# Designing an antibody Fv against a Chloroflexota response regulator

The target, a response regulator from Chloroflexota: MDQSNNLKKVLIVDDEDMTRVLLTHILQRMRVDGLEVILAEDGEEAVRMANDQRPGLILLDVLLPKLNGYDVCQRVRRIVDYNPYVVILTARGNSNDRQRAEAIGANDFMTKPFNPARLMNQLSEIWGL

The starting Fv, numbered sequentially along each chain: VH: EVKLDETGGGLVQPGRPMKLSCVASGFAFDDYVMNWVRQSPEKGLEWVAQIFTSDYAFETYYSDSVKGRFTISRDDSKSSVYLQMNNLRVEDMGIYYCTGYRRGREYWGQGTSVTVSS VL: DVVMTQTPLSLPVSLGDQASISCRSSQSFPERELRRLLRWYLQKPGQSPKVLIYKASNRASGVPDRFSGSGSGTDFTLKISRVEAEDLGVYFCSQDLVPSITFGGGTKLEIK

Predicted structure:
């Protein structure tokens, strides 16, 4: 069964462990019922977990070991009957980066720096809260 | 090569303020999440405060025991992190360490002693 | 709140013995991430703690191979295959979970 519509199952992909912990903390602070967070530290792990666990929301850093975030998003879009909401996180926010994110099939894009409030606002929109 | 050098400790009376400083060298300080950790015989190692990098707008966190009294800050241009401690209590005494963390790399300073006594 | 429970609190040994120190996390965070965040430290008298092991099993630079870390889920172990005099001191485990770093209470490795 396709589980890609469960936006409350969230995959966080970032190779910096303190960032994964921070993002998890921000998600938990929003107190969303049924929230499940799964974590990956590199692009190959991200694709495997997306395929195996089918999270509905993926927060995806660009600079990753093994596979970069754009490559991860492209591979995720090839998974049959699976259409997660993908948010690209990047330090680079020029128009070329936005166009590239859209071209590979990302749904959304967020540039650093950001504080927790910006992320919570964007997630609230995604979750329809 | 890597060095975290804490200063500013000493003797202070309960209720008074004190400011700790930590100067870093030998690594890319801007990329590190910085913490203050204290150590006492009664409580062992106890985390005090944390400050993230500019990528996360210098987001800060505090232990419940110090919230509202302590403020962590950083100045990346000086490779420095600070801890402003207000309304000090006897239970705040101990050795205060500055620590930095990034991707499995972790550095500790030598510590600065804070004694709170009337 | 998360608690890191270390056992034993004191571990008397003879030089050349094996030593084993346990650390258990009360955190229910994803188990793989708990392993990635687990660190071991040695604090010798008069010194600050120094990292021995990160990500549960990776030795820090300059740490001898007689130190090994293992564990999964919430249970972690530090082993010393043959204790030497420079290994004596207090061992701590930790996990760095926003908004806090949680430390174990320490294990004193000392001569019988």
């Amino acid at each position: 069964m396709d589980q890609s519509n469960n936006l409350k199952k969230v995959l966080i992909v970032d190779d910096e462990d303190m960032t994964r912990v921070l993002l998890t903390h921000i998600l938990q602070r929003m107190r969303v019922d049924g929230l499940e967070v799964i974590l990956a530290e590199d692009g190959e792990e991200a694709v495997r977990m997306a395929n195996d666990q089918r999270p509905g929301l993926i927060l995806l850093d660009v600079l990753l070991p093994k596979l970069n975030g754009y490559d991860v998003c492209q591979r995720v879009r090839r998974i049959v009957d699976y259409n997660p909401y993908v948010v690209i996180l990047t330090a680079r926010g020029n128009s070329n980066d936005r166009q590239r994110a859209e071209a590979i099939g990302a749904n959304d894009f967020m540039t650093k720096p950001f504080n927790p409030a910006r992320l919570m606002n964007q997630l609230s929109e995604i979750w329809g809260l | 090569e890597v060095k975290l050098d804490e200063t500013g400790g000493g003797l202070v009376q309960p209720g008074r303020p004190m400011k700790l400083s930590c100067v870093a060298s030998g690594f890319a300080f801007d990329d590190y999440v910085m913490n203050w950790v204290r150590q006492s015989p009664e409580k062992g190692l106890e985390w005090v405060a944390q400050i993230f990098t500019s990528d996360y707008a210098f987001e800060t966190y505090y232990s419940d025991s110090v919230k509202g009294r302590f403020t962590i800050s950083r100045d990346d241009s000086k490779s420095s992190v600070y801890l402003q401690m207000n309304n000090l209590r006897v239970e705040d005494m101990g050795i205060y360490y500055c620590t930095g963390y990034r991707r499995g790399r972790e550095y500790w300073g030598q510590g600065t002693s804070v004694t709170v006594s009337s | 709140d998360v608690v890191m429970t270390q056992t034993p609190l004191s571990l008397p040994v003879s030089l050349g013995d094996q030593a084993s120190i346990s650390c258990r996390s009360s955190q229910s965070f994803p188990e793989r991430e708990l392993r990635r965040l687990l660190r071991w430290y040695l604090q010798k008298p008069g010194q600050s703690p120094k990292v021995l092991i990160y990500k549960a099993s990776n030795r820090a630079s300059g740490v001898p191979d007689r130190f090994s870390g293992s564990g999964s889920g919430t249970d972690f172990t530090l082993k010393i295959s043959r204790v030497e005099a420079e290994d004596l001191g207090v061992y701590f485990c930790s996990q760095d979970l926003v908004p806090s770093i949680t430390f174990g209470g320490g294990t004193k490795l000392e001569i019988k």

All structures and outcomes here come from computed predictions, not from measurements.

## VH Y56L, VH Y101R and VL L97I

Predicted affinity is essentially unchanged, so the starting design remains the incumbent. In CDR-H2, leucine at VH 56 still packs against target T19, L22 and F114, but gives up tyrosine's hydrogen bonds to T19 and K112 (residues without VH or VL are the target's). In CDR-H3, VH Y101R loses its hold on D17 and M18, while VL I97 in CDR-L3 gains packing on V21. The lost contacts may be dispensable, or offset by that gain.

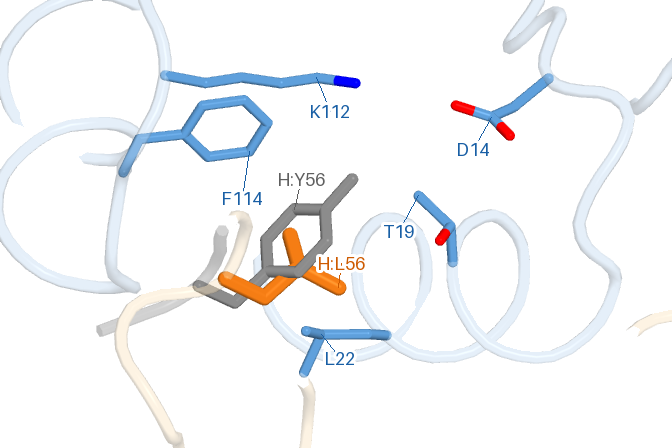
VH Y56L near T19, L22, K112 and F114, with the old side chain gray, the new one orange and target residues blue. The close-ups each come from a single predicted structure, whose polar contacts are dashed; the text follows the consensus of the predictions, so the two can differ.

## VH Y56R, VH A57G and VL E33D

This variant comes out far behind in the prediction, with no reliable binding pose. Previously, VH Y56 covered L22 and F114, VH A57 touched N115, and VL E33 in CDR-L1 formed a salt bridge with R20. Arginine may suit the hydrophobic patch poorly and glycine may loosen the loop, but neither effect is isolated.

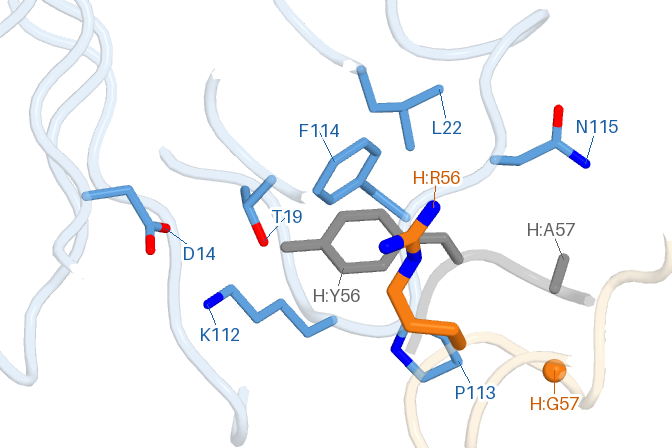
VH Y56R and VH A57G beside L22, K112, F114 and N115.

## VH Q50L, VH G104R and VL L37D

Together these are predicted to weaken binding greatly. VL L37 packed against helix residues D17 and V21; aspartate instead puts a negative charge next to D17, a plausible source of repulsion. VH R104 gains a salt bridge to E41 without rescuing the variant, and VH 50 only grazes M18 either way.

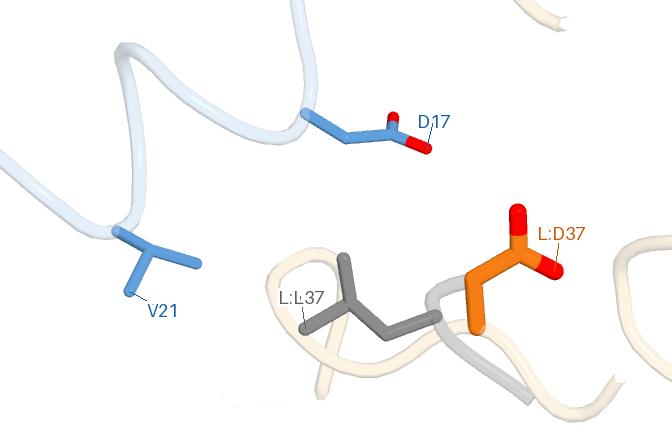
VL L37D next to D17 and V21.

## VH D55G, VH R102K and VL F29E

Predicted affinity is much lower. VH G55 keeps the backbone hydrogen bond to F114 but loses aspartate's packing on K112. VL F29E replaces a ring lying on T24 and L39 with a charge that finds no steady partner. VH 102 hardly reaches E16 before or after, so the other mutations are likelier causes.

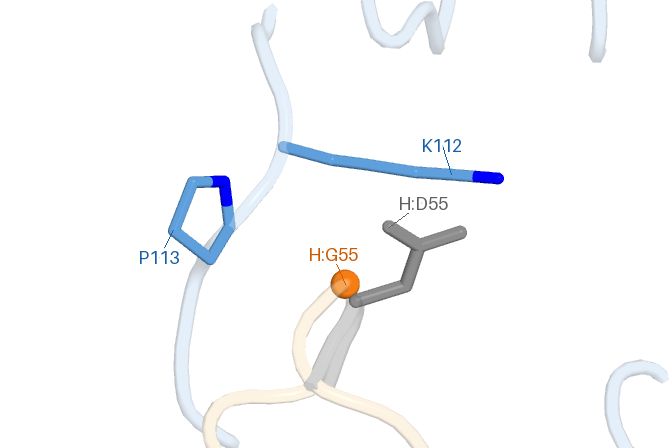
VH D55G beside K112 and P113.

## VH F52I, VH Y56L and VH R103K

The prediction puts this variant far behind and yields no dependable pose. VH F52 had packed on M18 and L22, and VH R103 had formed salt bridges with D15 and E16. Since VH Y56L was tolerated earlier, suspicion falls on the other mutations, or on removing two neighboring aromatic rings at once.

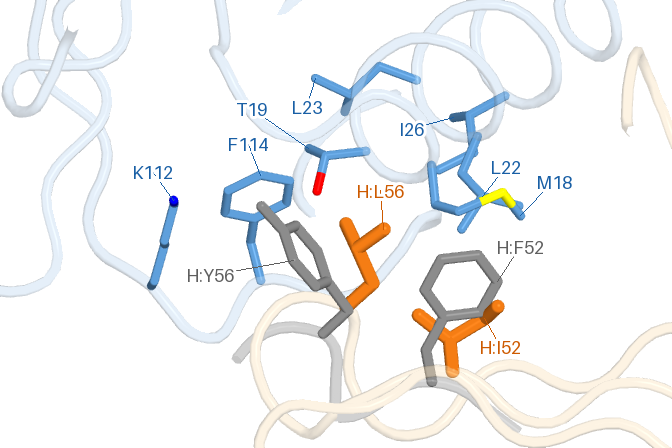
VH Y56L and VH F52I around M18, T19, L22 and F114.

## VH R102K, VH R103K and VL L97I

This combination is predicted to strengthen binding and becomes the incumbent, with all three mutations carried forward. VH K103 keeps the salt bridge to D15 and the backbone hydrogen bond to E16, though it loses the E16 salt bridge. Lysine apparently suffices for this acidic loop. VH K102 and VL I97 make little or no contact. Elsewhere, VH E59 gains a salt bridge to R29, which may help, but the mutated residues' own contacts do not explain the improvement.

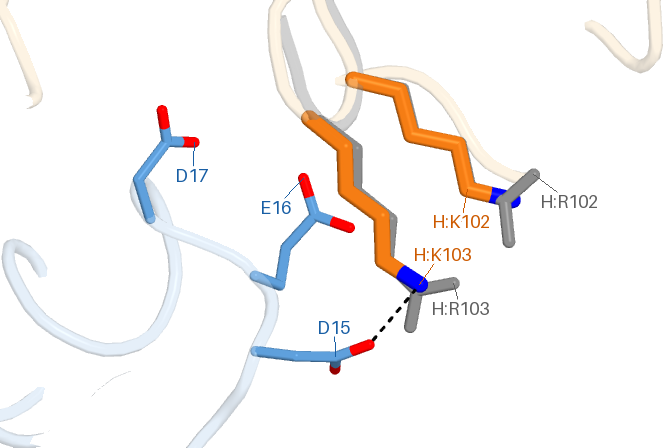
VH R103K and VH R102K by D15, E16 and D17.

## VH Y56V, VH K103N and VL E33D

Predicted affinity stays about level, and the incumbent stands. VH V56 keeps L22 and F114 but loses T19. VH N103 trades the D15 salt bridge for hydrogen bonds to E16 and the backbone of D15 and D17. The shorter VL D33 no longer pairs with R20. New salt bridges, from VH K102 to E16 and VL K55 to D17, may compensate.

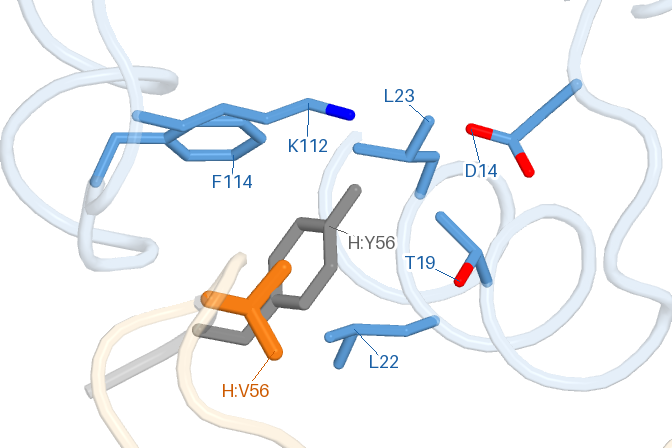
VH Y56V near T19, L22 and F114.

## VH E59V, VH G104K and VL E33L

Here the variant falls far behind, and no trustworthy pose is predicted. The mutations remove the acids that paired with R29 and R20, and add a long side chain at VH 104, where glycine made no steady contact. Both variants replacing that glycine fare badly, so CDR-H3 may need its small size or flexibility.

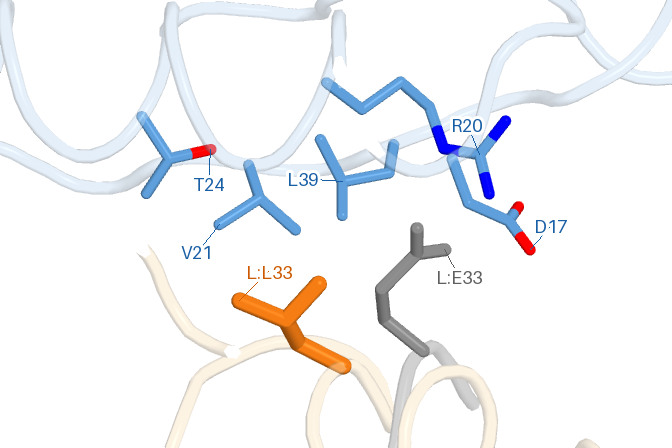
VL E33L near R20 and L39.

## VH Y101W, VL F29V and VL V98I

Binding is predicted to weaken sharply. VH W101 keeps M18 but loses tyrosine's hydrogen bond and packing with D17. VL V29 drops the contacts with V21, T24 and L39, and VL I98 retains only H25, losing V21 and L22. Thinner coverage of the target helix is a plausible explanation.

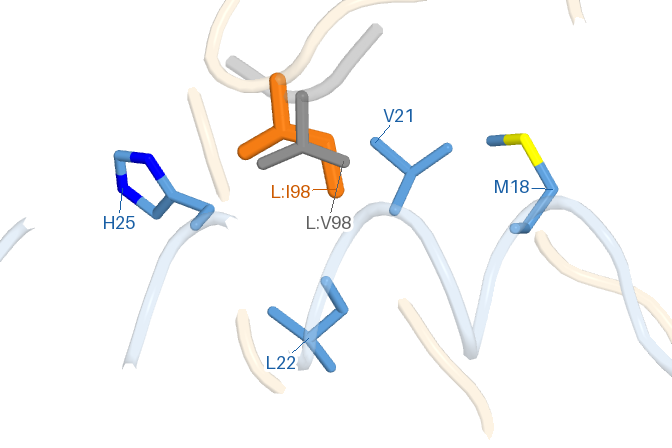
VL V98I alongside V21, L22 and H25.

## VH K103R, VL I97V and VL P99G

Predicted affinity drops a long way. VH R103 still pairs with D15, though it stops packing on E16, and VL 97 has no steady contact in either form. VL P99G removes the proline resting on H25 and probably makes CDR-L3 more flexible. Elsewhere, VL F29 loses T24 and L39, and VL R36 loses its salt bridge to E41.

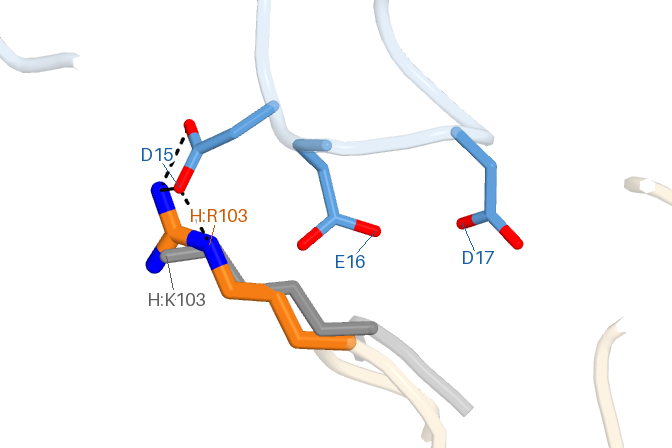
VH K103R by D15, E16 and D17.

## VH Y56L, VL P30Q and VL D96S

This variant comes out ahead in the prediction, and its mutations all pass into the new incumbent. VH L56 preserves the packing on T19, L22 and F114. VL P30Q exchanges packing on L39 for a hydrogen bond to the backbone of strand residue V37. VL D96S removes a charge from beside hydrophobic M18, leaving a serine that just brushes V21. Either VL change could help, though neither is tested alone. VL P99 also gains V21, while VL F29 loses T24 and L39 and the R29 salt bridge disappears.

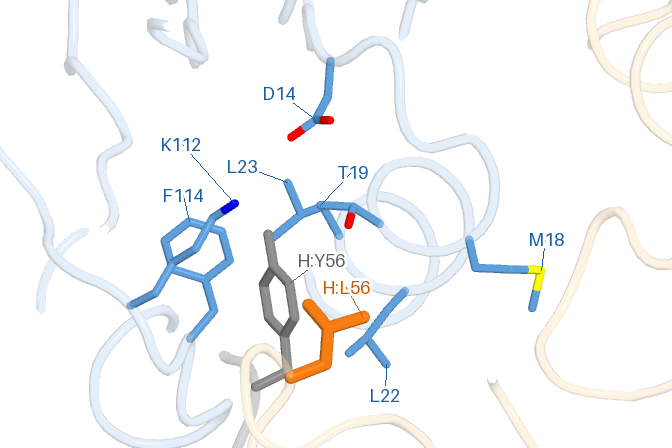
VH Y56L against T19, L22 and F114.

## VH L56N, VH A57P and VH K102N

The result is a much lower predicted affinity. VH N56 hydrogen-bonds to T19 but leaves F114, and VH N102 loses a marginal contact with E16. VH P57 packs on F114 and P116, yet VH D55 loses its backbone hydrogen bond to F114. Proline may be distorting CDR-H2 at a cost the new packing cannot repay.

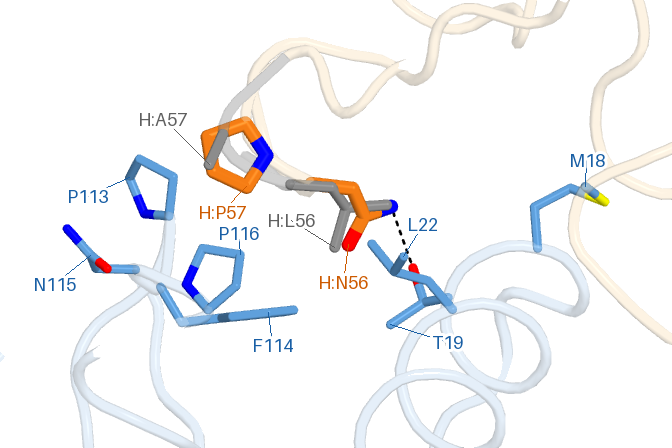
VH L56N and VH A57P near T19, L22, F114 and P116.

## VH S54T, VH D55L and VL L37R

These mutations leave the design far behind in the prediction. VH 54 still only skims P113. VH L55 keeps the backbone bond to F114 but loses K112, as glycine did. VL R37 adds a salt bridge to D17, so an attractive charge pair does not guarantee improvement. The contacts leave the size of the drop unexplained.

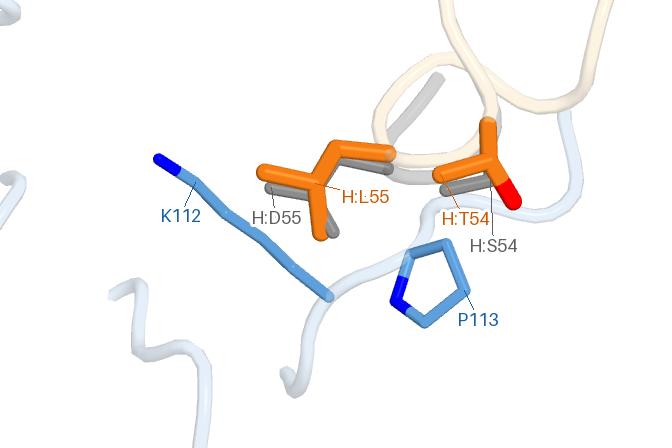
VH D55L and VH S54T beside K112 and P113.

## VH F52Y, VH Y101W and VL P99V

Predicted affinity is lower. VH Y52 still packs on M18 and L22, and this time VH W101 keeps both D17 and M18, including the hydrogen bond. VL V99 holds H25 but loses V21. That loss, or the cost of fitting larger aromatics, may be responsible.

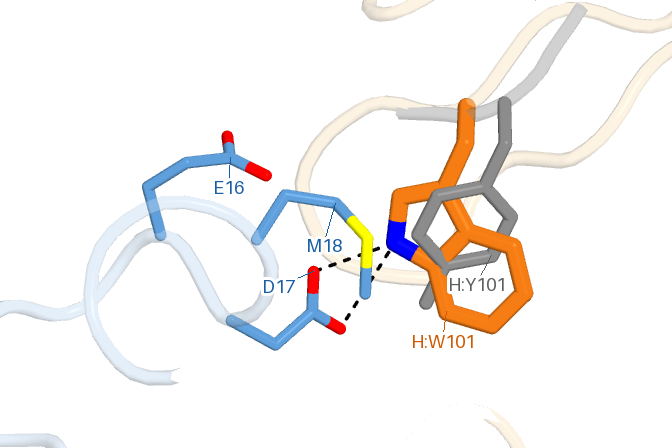
VH Y101W near E16, D17 and M18.

## VH L56Y, VH K103R and VL P99G

This set is predicted to weaken binding substantially. VH Y56 regains its hydrogen bond to T19, and VH R103 adds a backbone hydrogen bond to E16. However, VL G99 loses V21 and H25, and VH V33 loses M18. Every variant replacing VL P99 falls behind, which suggests the proline matters, although both glycine variants also carry VH K103R.

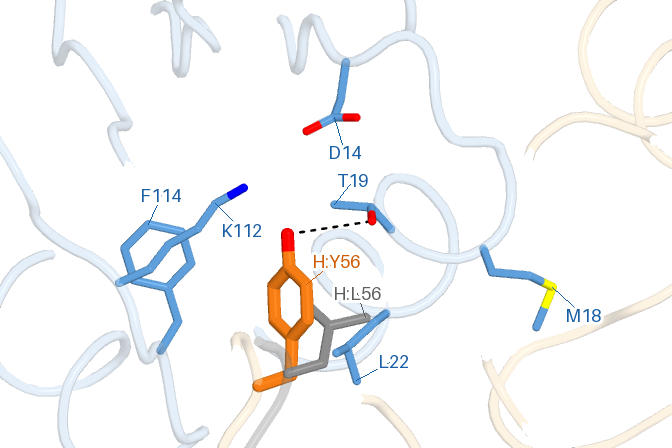
VH L56Y near T19, L22 and F114.

## What this target wants from a binder

The best design carries VH Y56L, R102K and R103K with VL P30Q, D96S and L97I. It comes out far ahead of the start in the prediction, with a confidently modelled interface.

Its sequence: VH: EVKLDETGGGLVQPGRPMKLSCVASGFAFDDYVMNWVRQSPEKGLEWVAQIFTSDLAFETYYSDSVKGRFTISRDDSKSSVYLQMNNLRVEDMGIYYCTGYKKGREYWGQGTSVTVSS VL: DVVMTQTPLSLPVSLGDQASISCRSSQSFQERELRRLLRWYLQKPGQSPKVLIYKASNRASGVPDRFSGSGSGTDFTLKISRVEAEDLGVYFCSQSIVPSITFGGGTKLEIK

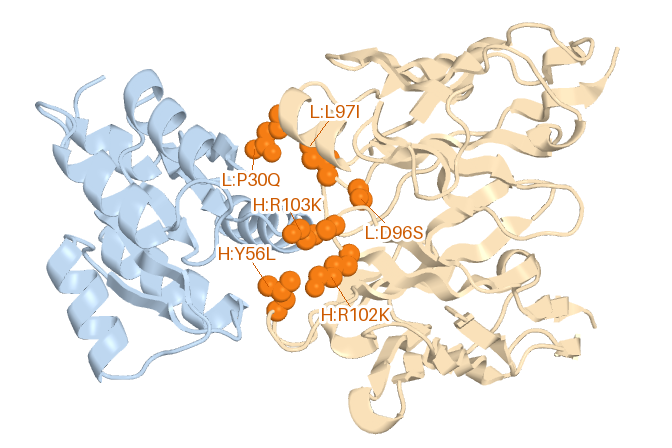
The whole final complex, with the target pale blue, the binder pale orange and side chains that differ from the start as orange spheres.

The predictions favor hydrophobic coverage of the target helix: VH V33, F52 and Y101 on M18, VH F52 and Y61 on L22, and VL P99 on V21 and H25. VH 56 can span L22 and F114 with leucine, valine or tyrosine, so it need not be aromatic.

Around that core, they favor polar partners. VH 103 suits lysine or a hydrogen-bond donor facing D15 and E16. VL R32, R36 and K55 supply positive charges for E41 and E45, and VL E33 pairs with R20. VH D55 and VL Q30 hydrogen-bond to the target backbone at F114 and V37.

The changes to avoid are either charge at VL 37, long basic residues at VH 104, glycine or proline at VH 57, and replacements of VH F52, VH D55 or VL P99. Each appears only alongside other mutations, so these cautions are inferences from the predictions.